The starting design was a 70-residue minibinder that lay along an exposed strand of its target, an amidase family protein from an unclassified Mesorhizobium. All structures and binding effects here are model predictions, and experiments might disagree.

Target sequence: MQSVRDGLEIILSRLANRAADEKVYVKQYAQAALAAADAADARQRAGVCLGPLDGVVVSIKDLFDVAGEPTRAGSATLAAQDAAIVRRLRQAGAVILGKTNMTEFAFTAIGDNLHYGTPGNAADASLIPGGSSSGAGVAVGEGSSQISIGSDTGGSVRIPASLNGVVGFKPTARRVPLDGAFPLSATLDSIGPLARSVGDCAVADAIMAG

Starting binder: GDDDYVVRTYEVEVNGEKRTVKVPIPKNLDFLKDAEVVVPIPGAKGESLALTEEELKKPEVVSAEELARR

Predicted structure:
């Protein structure tokens, strides 16, 4: 039986050898993820299971707060605490591998809804676009994350899921707390998982909803 | 395990070709209220089946041959 740590090391090695122009992850928490994997392995040896996400490798879209870092490249403000879903994933024993990229299209939708007047310089929205418009979808599709957490304002979970051949799940509005998620639309935003099965999506949804 | 899931079968048409999509769905769907799920269609790159809560909860679809045997 492959340990959580061994599986994660394979993933990290694969990501380290990836071509620079296919940035699925904008940030990887390699050391923290390895520590979480070791803790999951220790729990397994002790016969302890925190639930269905214990030791499961997950990733989060680059708009969720992680304590002590900026929530978007170029932000001057550091998050004071983890987003609600990040806390819940950690408490469930999930291994948070990193933050997934958003395409220029997804960033444009974010800017339009959140900025009162997009800055006249669109160059600030030069986040990596292209076929990885759905970093979360690619992460699941390539197997570097078992589950990836996205946000869906106008299809931003469902569309990348379709393009990457994975399951995408948009729960009812307000089911999953938005605390610490960079707001796109207060009435339209949903946090939802992408995964290879409806079951994995259901598990992630339940844990995030608390 | 497998006892916690049912496999639901959906028929779709992609580019004029009928396809069957089998989706393992958890037996407990209470959390799926007003949710929408997209599921990939095998062999049809970039195509997905969009399923609402009602469609995920529909009774198992069985063939006419299987129904005749019941």
């Amino acid at each position: 039986m492959q340990s959580v740590r061994d599986g994660l090391e394979i993933i990290l090695s694969r990501l380290a050898n990836r071509a620079a122009d296919e940035k699925v992850y904008v940030k990887q928490y390699a050391q923290a993820a390895l520590a979480a994997a070791d803790a999951a392995d220790a729990r397994q040896r002790a016969g302890v299971c925190l639930g269905p996400l214990d030791g499961v490798v997950v990733s989060i879209k680059d708009l969720f707060d992680v304590a002590g870092e900026p929530t978007r490249a170029g932000s001057a403000t550091l998050a004071a605490q983890d987003a609600a879903i990040v806390r819940r994933l950690r408490q469930a024993g999930a291994v948070i591998l990193g933050k997934t990229n958003m395409t220029e299209f997804a960033f444009t939708a974010i800017g339009d809804n959140l900025h009162y007047g997009t800055p006249g310089n669109a160059a600030d929205a030069s986040l990596i676009p292209g076929g990885s418009s759905s970093g979360a979808g690619v992460a699941v599709g390539e197997g570097s994350s078992q589950i990836s957490i996205g946000s869906d304002t106008g299809g931003s979970v469902r569309i990348p899921a379709s393009l990457n051949g994975v399951v995408g799940f948009k729960p009812t509005a307000r089911r999953v707390p938005l605390d610490g998620a960079f707001p796109l639309s207060a009435t339209l935003d949903s946090i939802g998982p992408l995964a290879r099965s409806v079951g994995d999506c259901a598990v992630a949804d339940a844990i995030m909803a608390g | 395990g497998d006892d916690d899931y049912v496999v639901r079968t959906y028929e779709v048409e992609v580019n004029g070709e009928k396809r069957t999509v089998k989706v393992p769905i958890p037996k407990n769907l209470d959390f799926l209220k007003d949710a929408e799920v997209v599921v990939p269609i095998p062999g049809a790159k970039g195509e997905s089946l969009a399923l609402t809560e009602e469609e995920l909860k529909k009774p198992e679809v069985v063939s006419a041959e299987e129904l005749a045997r019941r």

The binder's third strand paired with the target's backbone, E36 with K170 and V38 with G168, and E36 also formed a salt bridge with target R158. Binder F31, L32, A35 and V37 gathered around target F169. On one flank, binder Y5 and P26 met the helix carrying G199; on the other, P40 covered target G165 to V167 and S48 hydrogen-bonded to target S162.

The first mutant combined Y5->R, A35->D and V38->I. Y5 had rested on target G199, A35 on F169 and P171, and V38 on R158 and G168. This form was predicted to perform far worse than the starting design, with no reliable placement on the target. Charge beside a nonpolar patch or extra bulk on the paired strand could have been responsible.

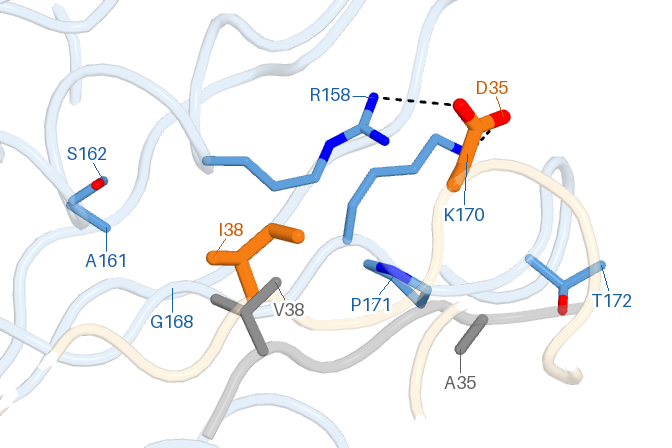
Binder V38->I and A35->D near target R158, G168 and P171, with old side chains gray, new ones orange and target residues blue. These views use one predicted model apiece and draw its polar contacts as dashes; the discussion ignores those that don't recur across predictions.

P26->N replaced a proline lying against target V198 and G199. The variant was predicted to bind much less tightly, and its position became uncertain. Asparagine probably supplied neither the nonpolar surface nor the backbone restraint of proline.

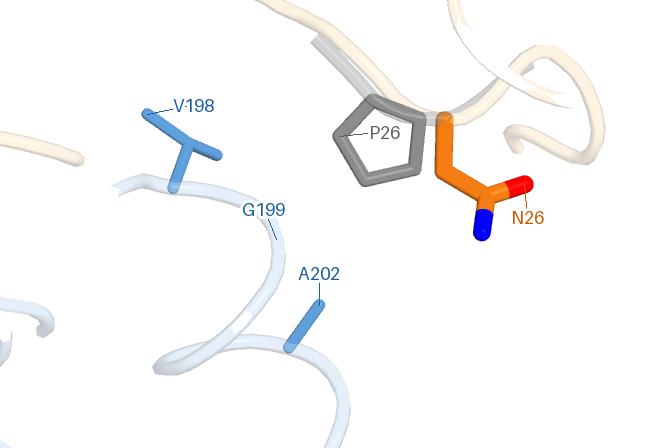
P26->N, laid onto the earlier pose, near target V198, G199 and A202.

F31->N and E36->R changed the ring touching target F169 and A202 and the glutamate paired with R158. Together they made the modelled binder stick more tightly, and this became the current lead. N31 hydrogen-bonded through the backbone to target T172 and touched R175, while binder I25 reached V198. R36 kept the strand pairing but lost the salt bridge, so the rearranged loop seemed the likelier source of the gain.

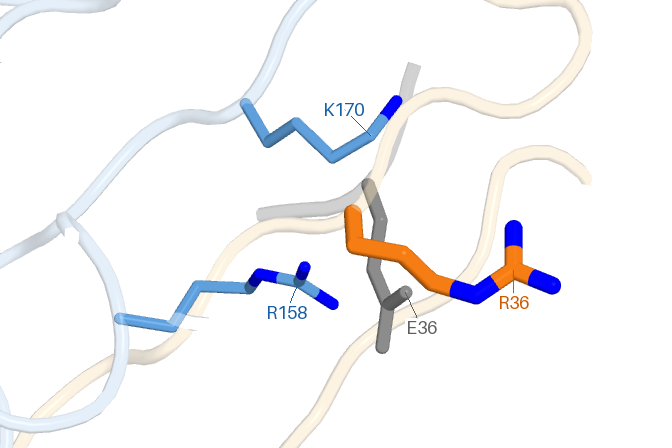
E36->R beside target R158 and K170.

L29->I, D30->F and K45->A came next. L29 had grazed target A202, D30 had grazed R175, and K45 had no lasting partner. The result was far weaker predicted binding, without a dependable bound structure. Such light contacts did not explain the loss, though the loop's shape may have changed.

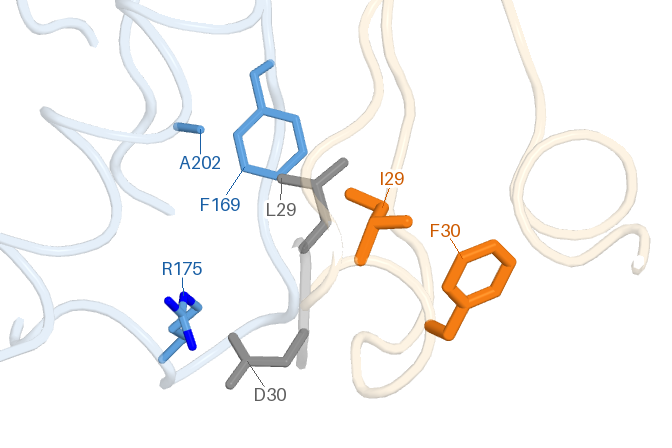
L29->I and D30->F near target F169, R175 and A202.

N31->F, K33->I and E47->A altered the residues making backbone hydrogen bonds to target T172, N31 and K33, along with a glutamate that brushed S162. This form was predicted to perform far worse than the current lead. It found no convincing pose, and no single mutation could be blamed.

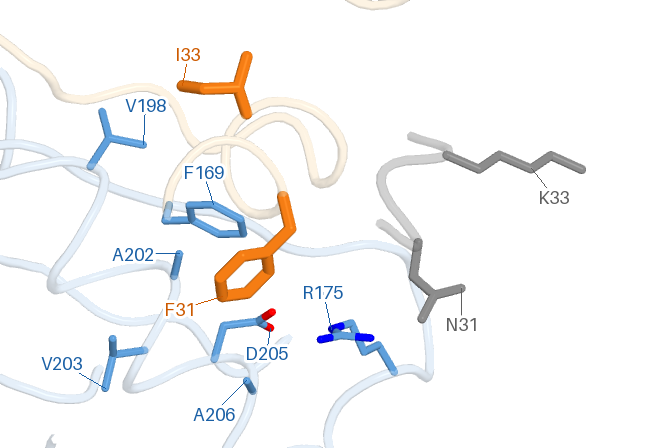
N31->F and K33->I, laid onto the earlier pose, near target F169, R175 and A202.

L32->Y, P40->R and K45->L were tried together. L32 had lightly touched target F169 and T172, P40 had covered G165 to V167, and K45 had been free. The variant was predicted to bind much less tightly and could not be placed reliably. A long, charged arginine plausibly fitted poorly where proline had sat close to the target.

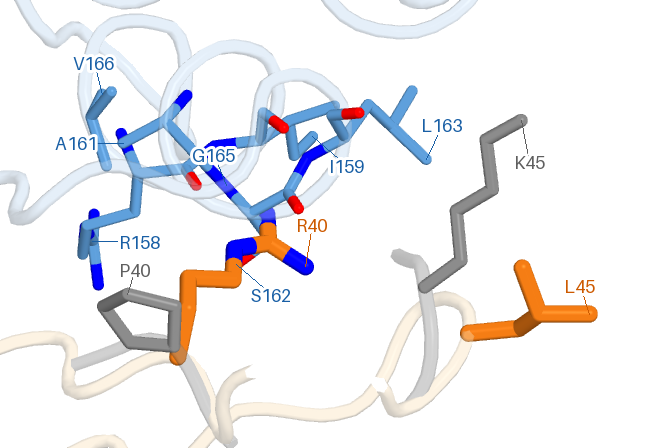
P40->R and K45->L, laid onto the earlier pose, near target S162, G165 and V166.

N31->F alone replaced the asparagine contacting target T172 and R175. It made the modelled binder stick less tightly. The ring returned to F169 and A202, and binder A35 shifted from P171 to F169, but I25 lost V198 and K33 lost its bond to T172. In this background, asparagine apparently supported the better loop arrangement.

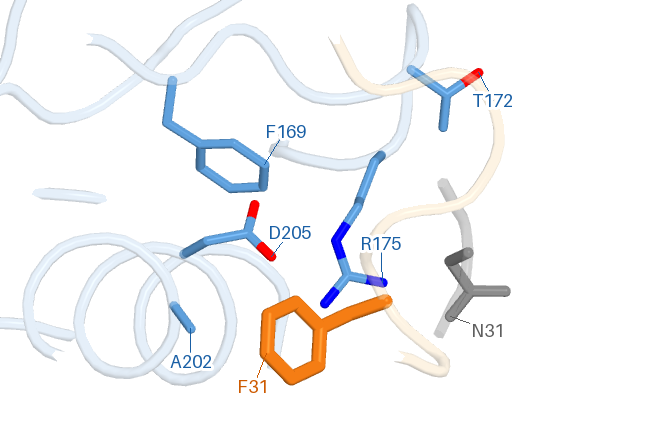
N31->F among target F169, T172, R175 and A202.

R36->E changed the arginine that lay against target R158 and paired with K170. It produced tighter predicted binding and became the current lead, differing from the start only by F31->N. The salt bridge returned and the backbone pairing held, suggesting that opposite charge suited R158 and that the earlier gain had come despite R36.

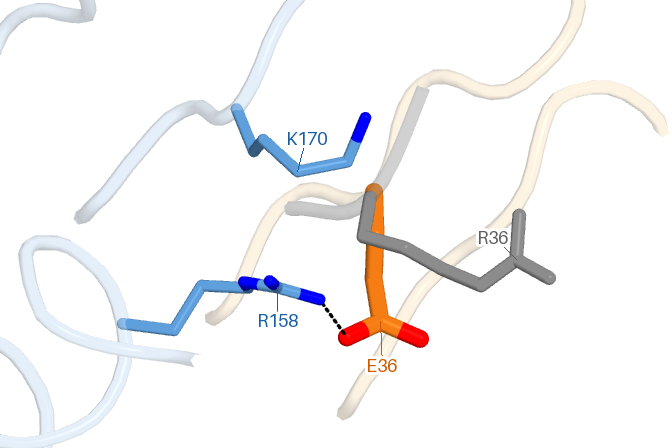
R36->E beside target R158 and K170.

L32->M and A35->S changed a leucine skimming target F169 and T172 and an alanine resting on P171. This form was predicted to perform far worse than the current lead, with no settled pose. Either a more flexible chain or a new hydroxyl might have disturbed this nonpolar region.

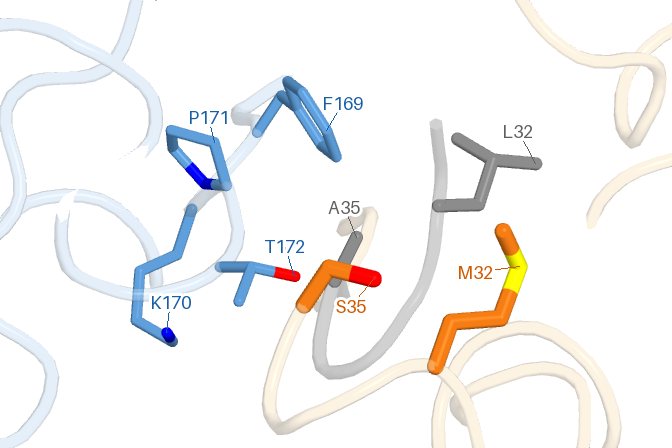
A35->S and L32->M near target F169, P171 and T172.

K45->P replaced a lysine that by now formed a salt bridge with target D124. The variant was predicted to bind about as tightly as the current lead and was not kept. P45 made no lasting contact, so the bridge seemed to contribute little.

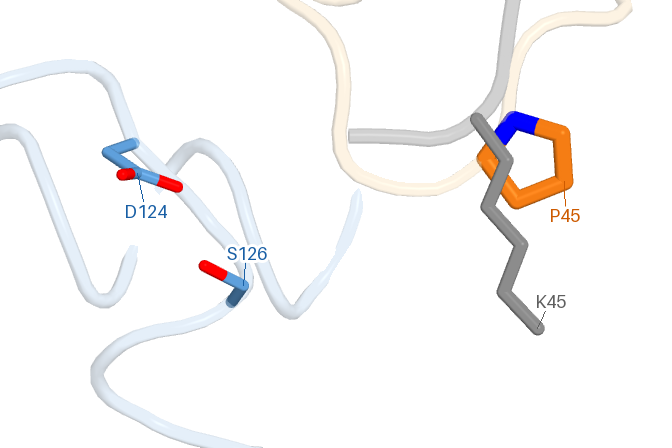
K45->P near target D124 and S126.

I25->L, K33->R and E47->G altered, respectively, contact with target V198, a backbone bond to T172 and a faint touch on S162. The modelled binder stuck much less tightly and had no trustworthy pose. Glycine may have loosened the binder's fourth strand, but the mutations were not separated.

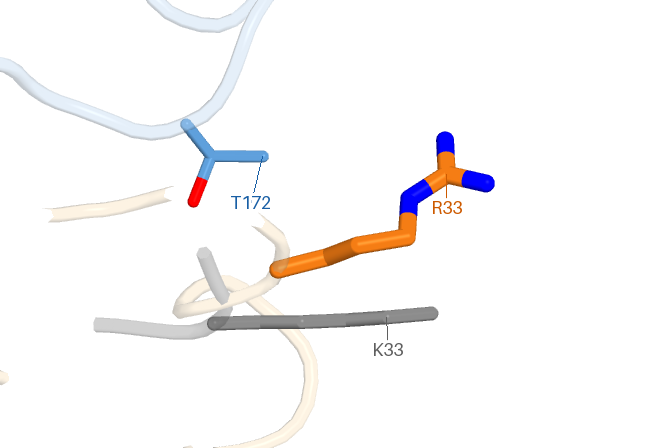
K33->R beside target T172.

A35->S alone added a hydroxyl to the alanine against target P171. It produced far weaker predicted binding, again without a reliable placement. This mutation could therefore account for the earlier loss with L32->M. Since aspartate had also appeared in a much poorer mutant, the site probably needed a small, nonpolar side chain.

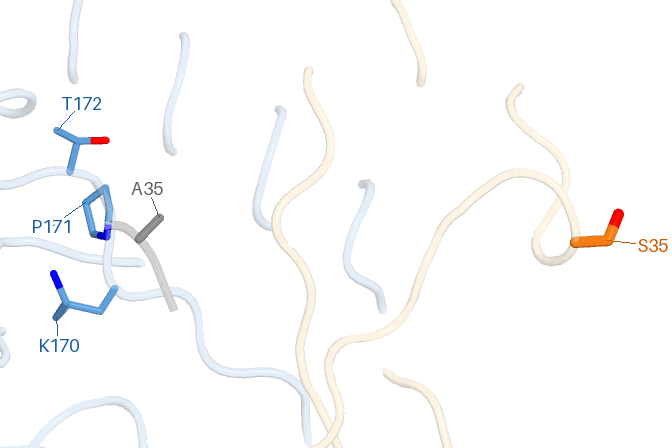
A35->S, laid onto the earlier pose, near target K170, P171 and T172.

N31->F returned with E47->V and E53->K. N31 had bonded through the backbone to target T172, E47 had brushed S162, and E53 had no steady contact. This form was predicted to perform better and became the current lead.

F31 met target F169, V198 and A202, and binder A35 regained F169. Binder G46 gained backbone hydrogen bonding to S162, and A64 reached L163. These apparently outweighed the loss of I25 against V198 and of backbone bonds from K33 to T172 and D34 to K170. V47 still only brushed S162, though valine's preference for strands may have helped position G46. Because N31->F alone had been unfavorable earlier, its value seemed to depend on the rest of the binder.

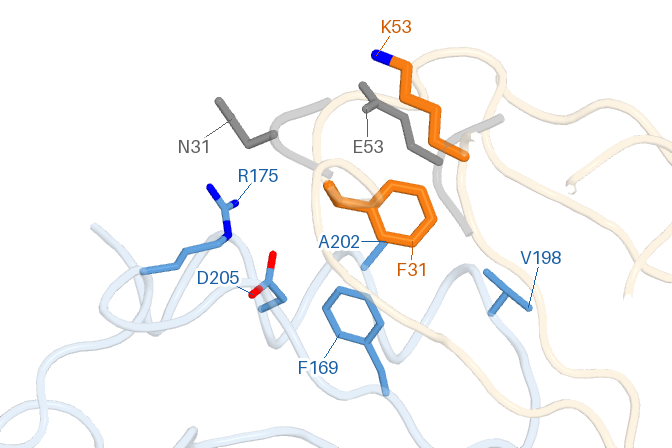
N31->F and E53->K, with target F169, V198 and A202 drawn.

K45->P and K57->D replaced the lysine bridging to target D124 and another with no steady target contact. The variant was predicted to bind much less tightly than the current lead. Neither new residue held a contact, and binder F31 lost V198. The earlier neutral result for K45->P cast suspicion on K57->D, but the background differed, and the contacts did not explain so large a drop.

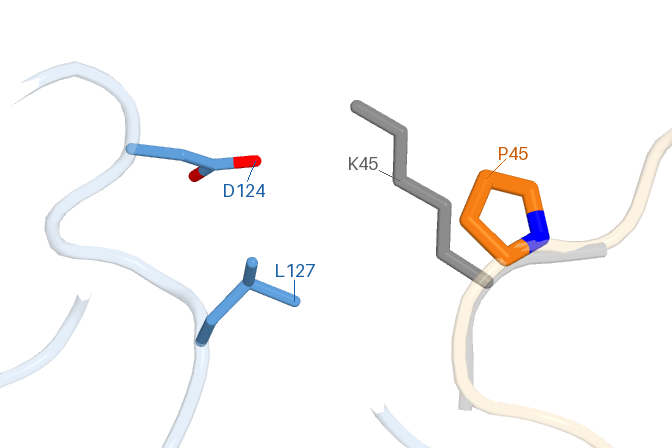
K45->P near target D124 and L127.

E36->L and P40->S changed the partner of target R158 and the proline over G165 to V167. They made the modelled binder stick much less tightly, leaving its pose unresolved. Losing the salt bridge had been tolerated with R36, which hinted that P40 mattered, although leucine itself might have been at fault.

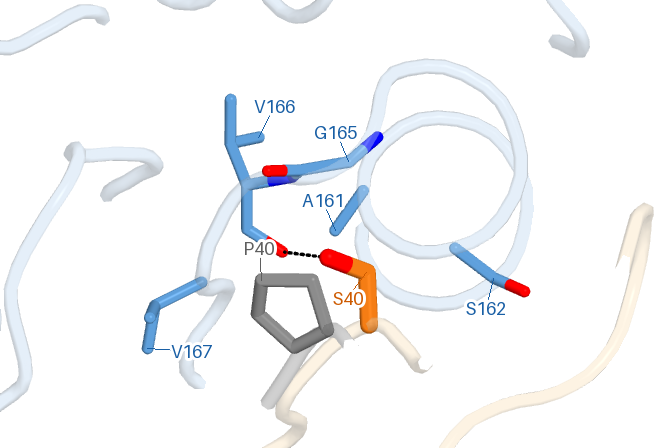
P40->S near target G165, V166 and V167.

V7->E, K45->P and E55->N were combined next. Of the old residues, only K45 had a steady target contact, its bridge to D124. The set produced tighter predicted binding and became the current lead. P45 now settled against target A123 and L127, a nonpolar surface suited to its ring, while E7 and N55 stayed out of contact. Proline had not made these contacts before, so the other mutations may have helped indirectly.

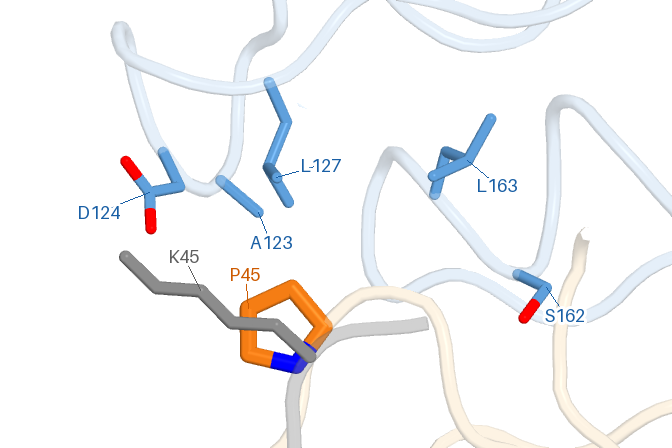
K45->P near target A123, D124 and L127.

K33->E and L67->M changed a lysine grazing target T172 and a helix residue against R158 and I159. This form was predicted to perform on a par with the current lead and was not adopted. E33 still grazed T172, M67 additionally reached S162, and binder V47 gained a backbone bond to S162. The extra contacts brought no evident benefit.

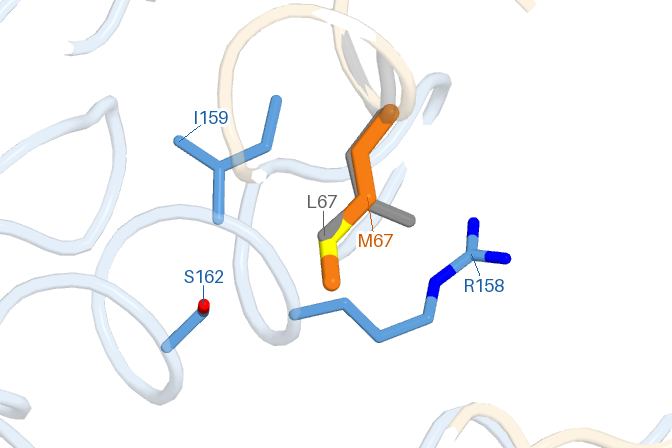
L67->M beside target R158, I159 and S162.

V38->M and G46->L altered the valine against target R158 and G168 and the glycine hydrogen-bonded to S162. The variant was predicted to bind less tightly than the current lead. M38 kept its backbone bond and touched R158, but no longer nestled against G168. L46 touched L163 but lost the S162 bonds, and binder P45 left A123 and L127. The loop may have needed glycine's backbone freedom.

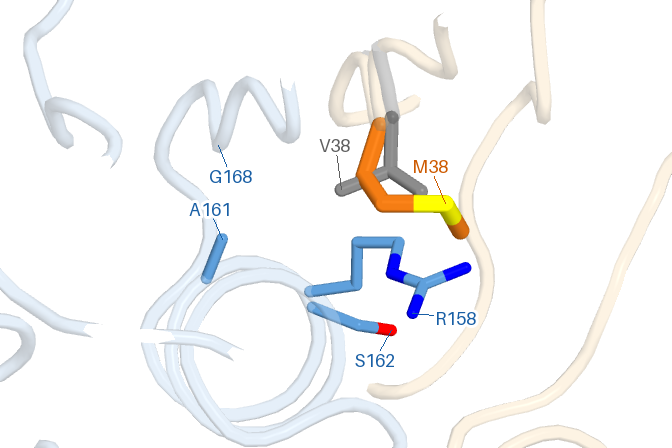
V38->M near target R158, S162 and G168.

The best design overall carried V7->E, K45->P, E47->V, E53->K and E55->N, with F31 and E36 as in the original. It was predicted to bind far better than the start, with a confidently modelled interface.

Final binder: GDDDYVERTYEVEVNGEKRTVKVPIPKNLDFLKDAEVVVPIPGAPGVSLALTKENLKKPEVVSAEELARR

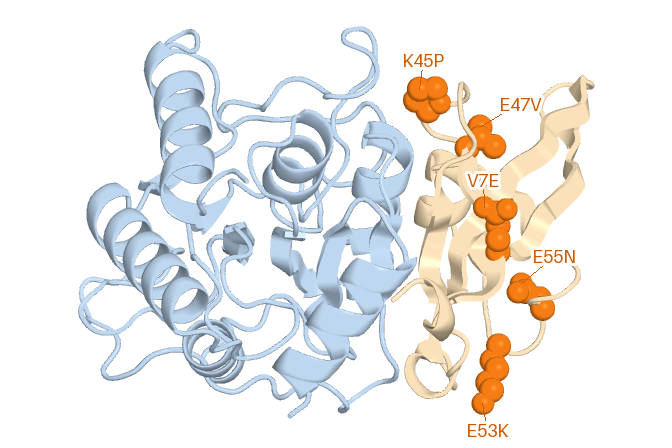
The final complex, with the target pale blue, the binder pale orange and side chains that differ from the start as orange spheres.

For this target, the predictions favored a binder strand paired with G168 and K170, with acidic E36 facing R158 and compact V38 and P40 close to the target backbone. Around target F169 and P171 they favored small, nonpolar A35 alongside V37. Position 31 could use an aromatic ring against F169, V198 and A202 or an asparagine near T172, depending on context. On the other flank, the best model had G46 and S48 bonding to target S162, P45 against A123 and L127, and nonpolar A64 and L67 against L163 and I159.

The clearest substitutions to avoid were serine at 35, asparagine at 26 and arginine at 36. Replacing P40 or enlarging V38 or G46 also looked unfavorable, though only in combined mutants. Binder R70 remained close to the like charge of target R158, and changing it was never tested.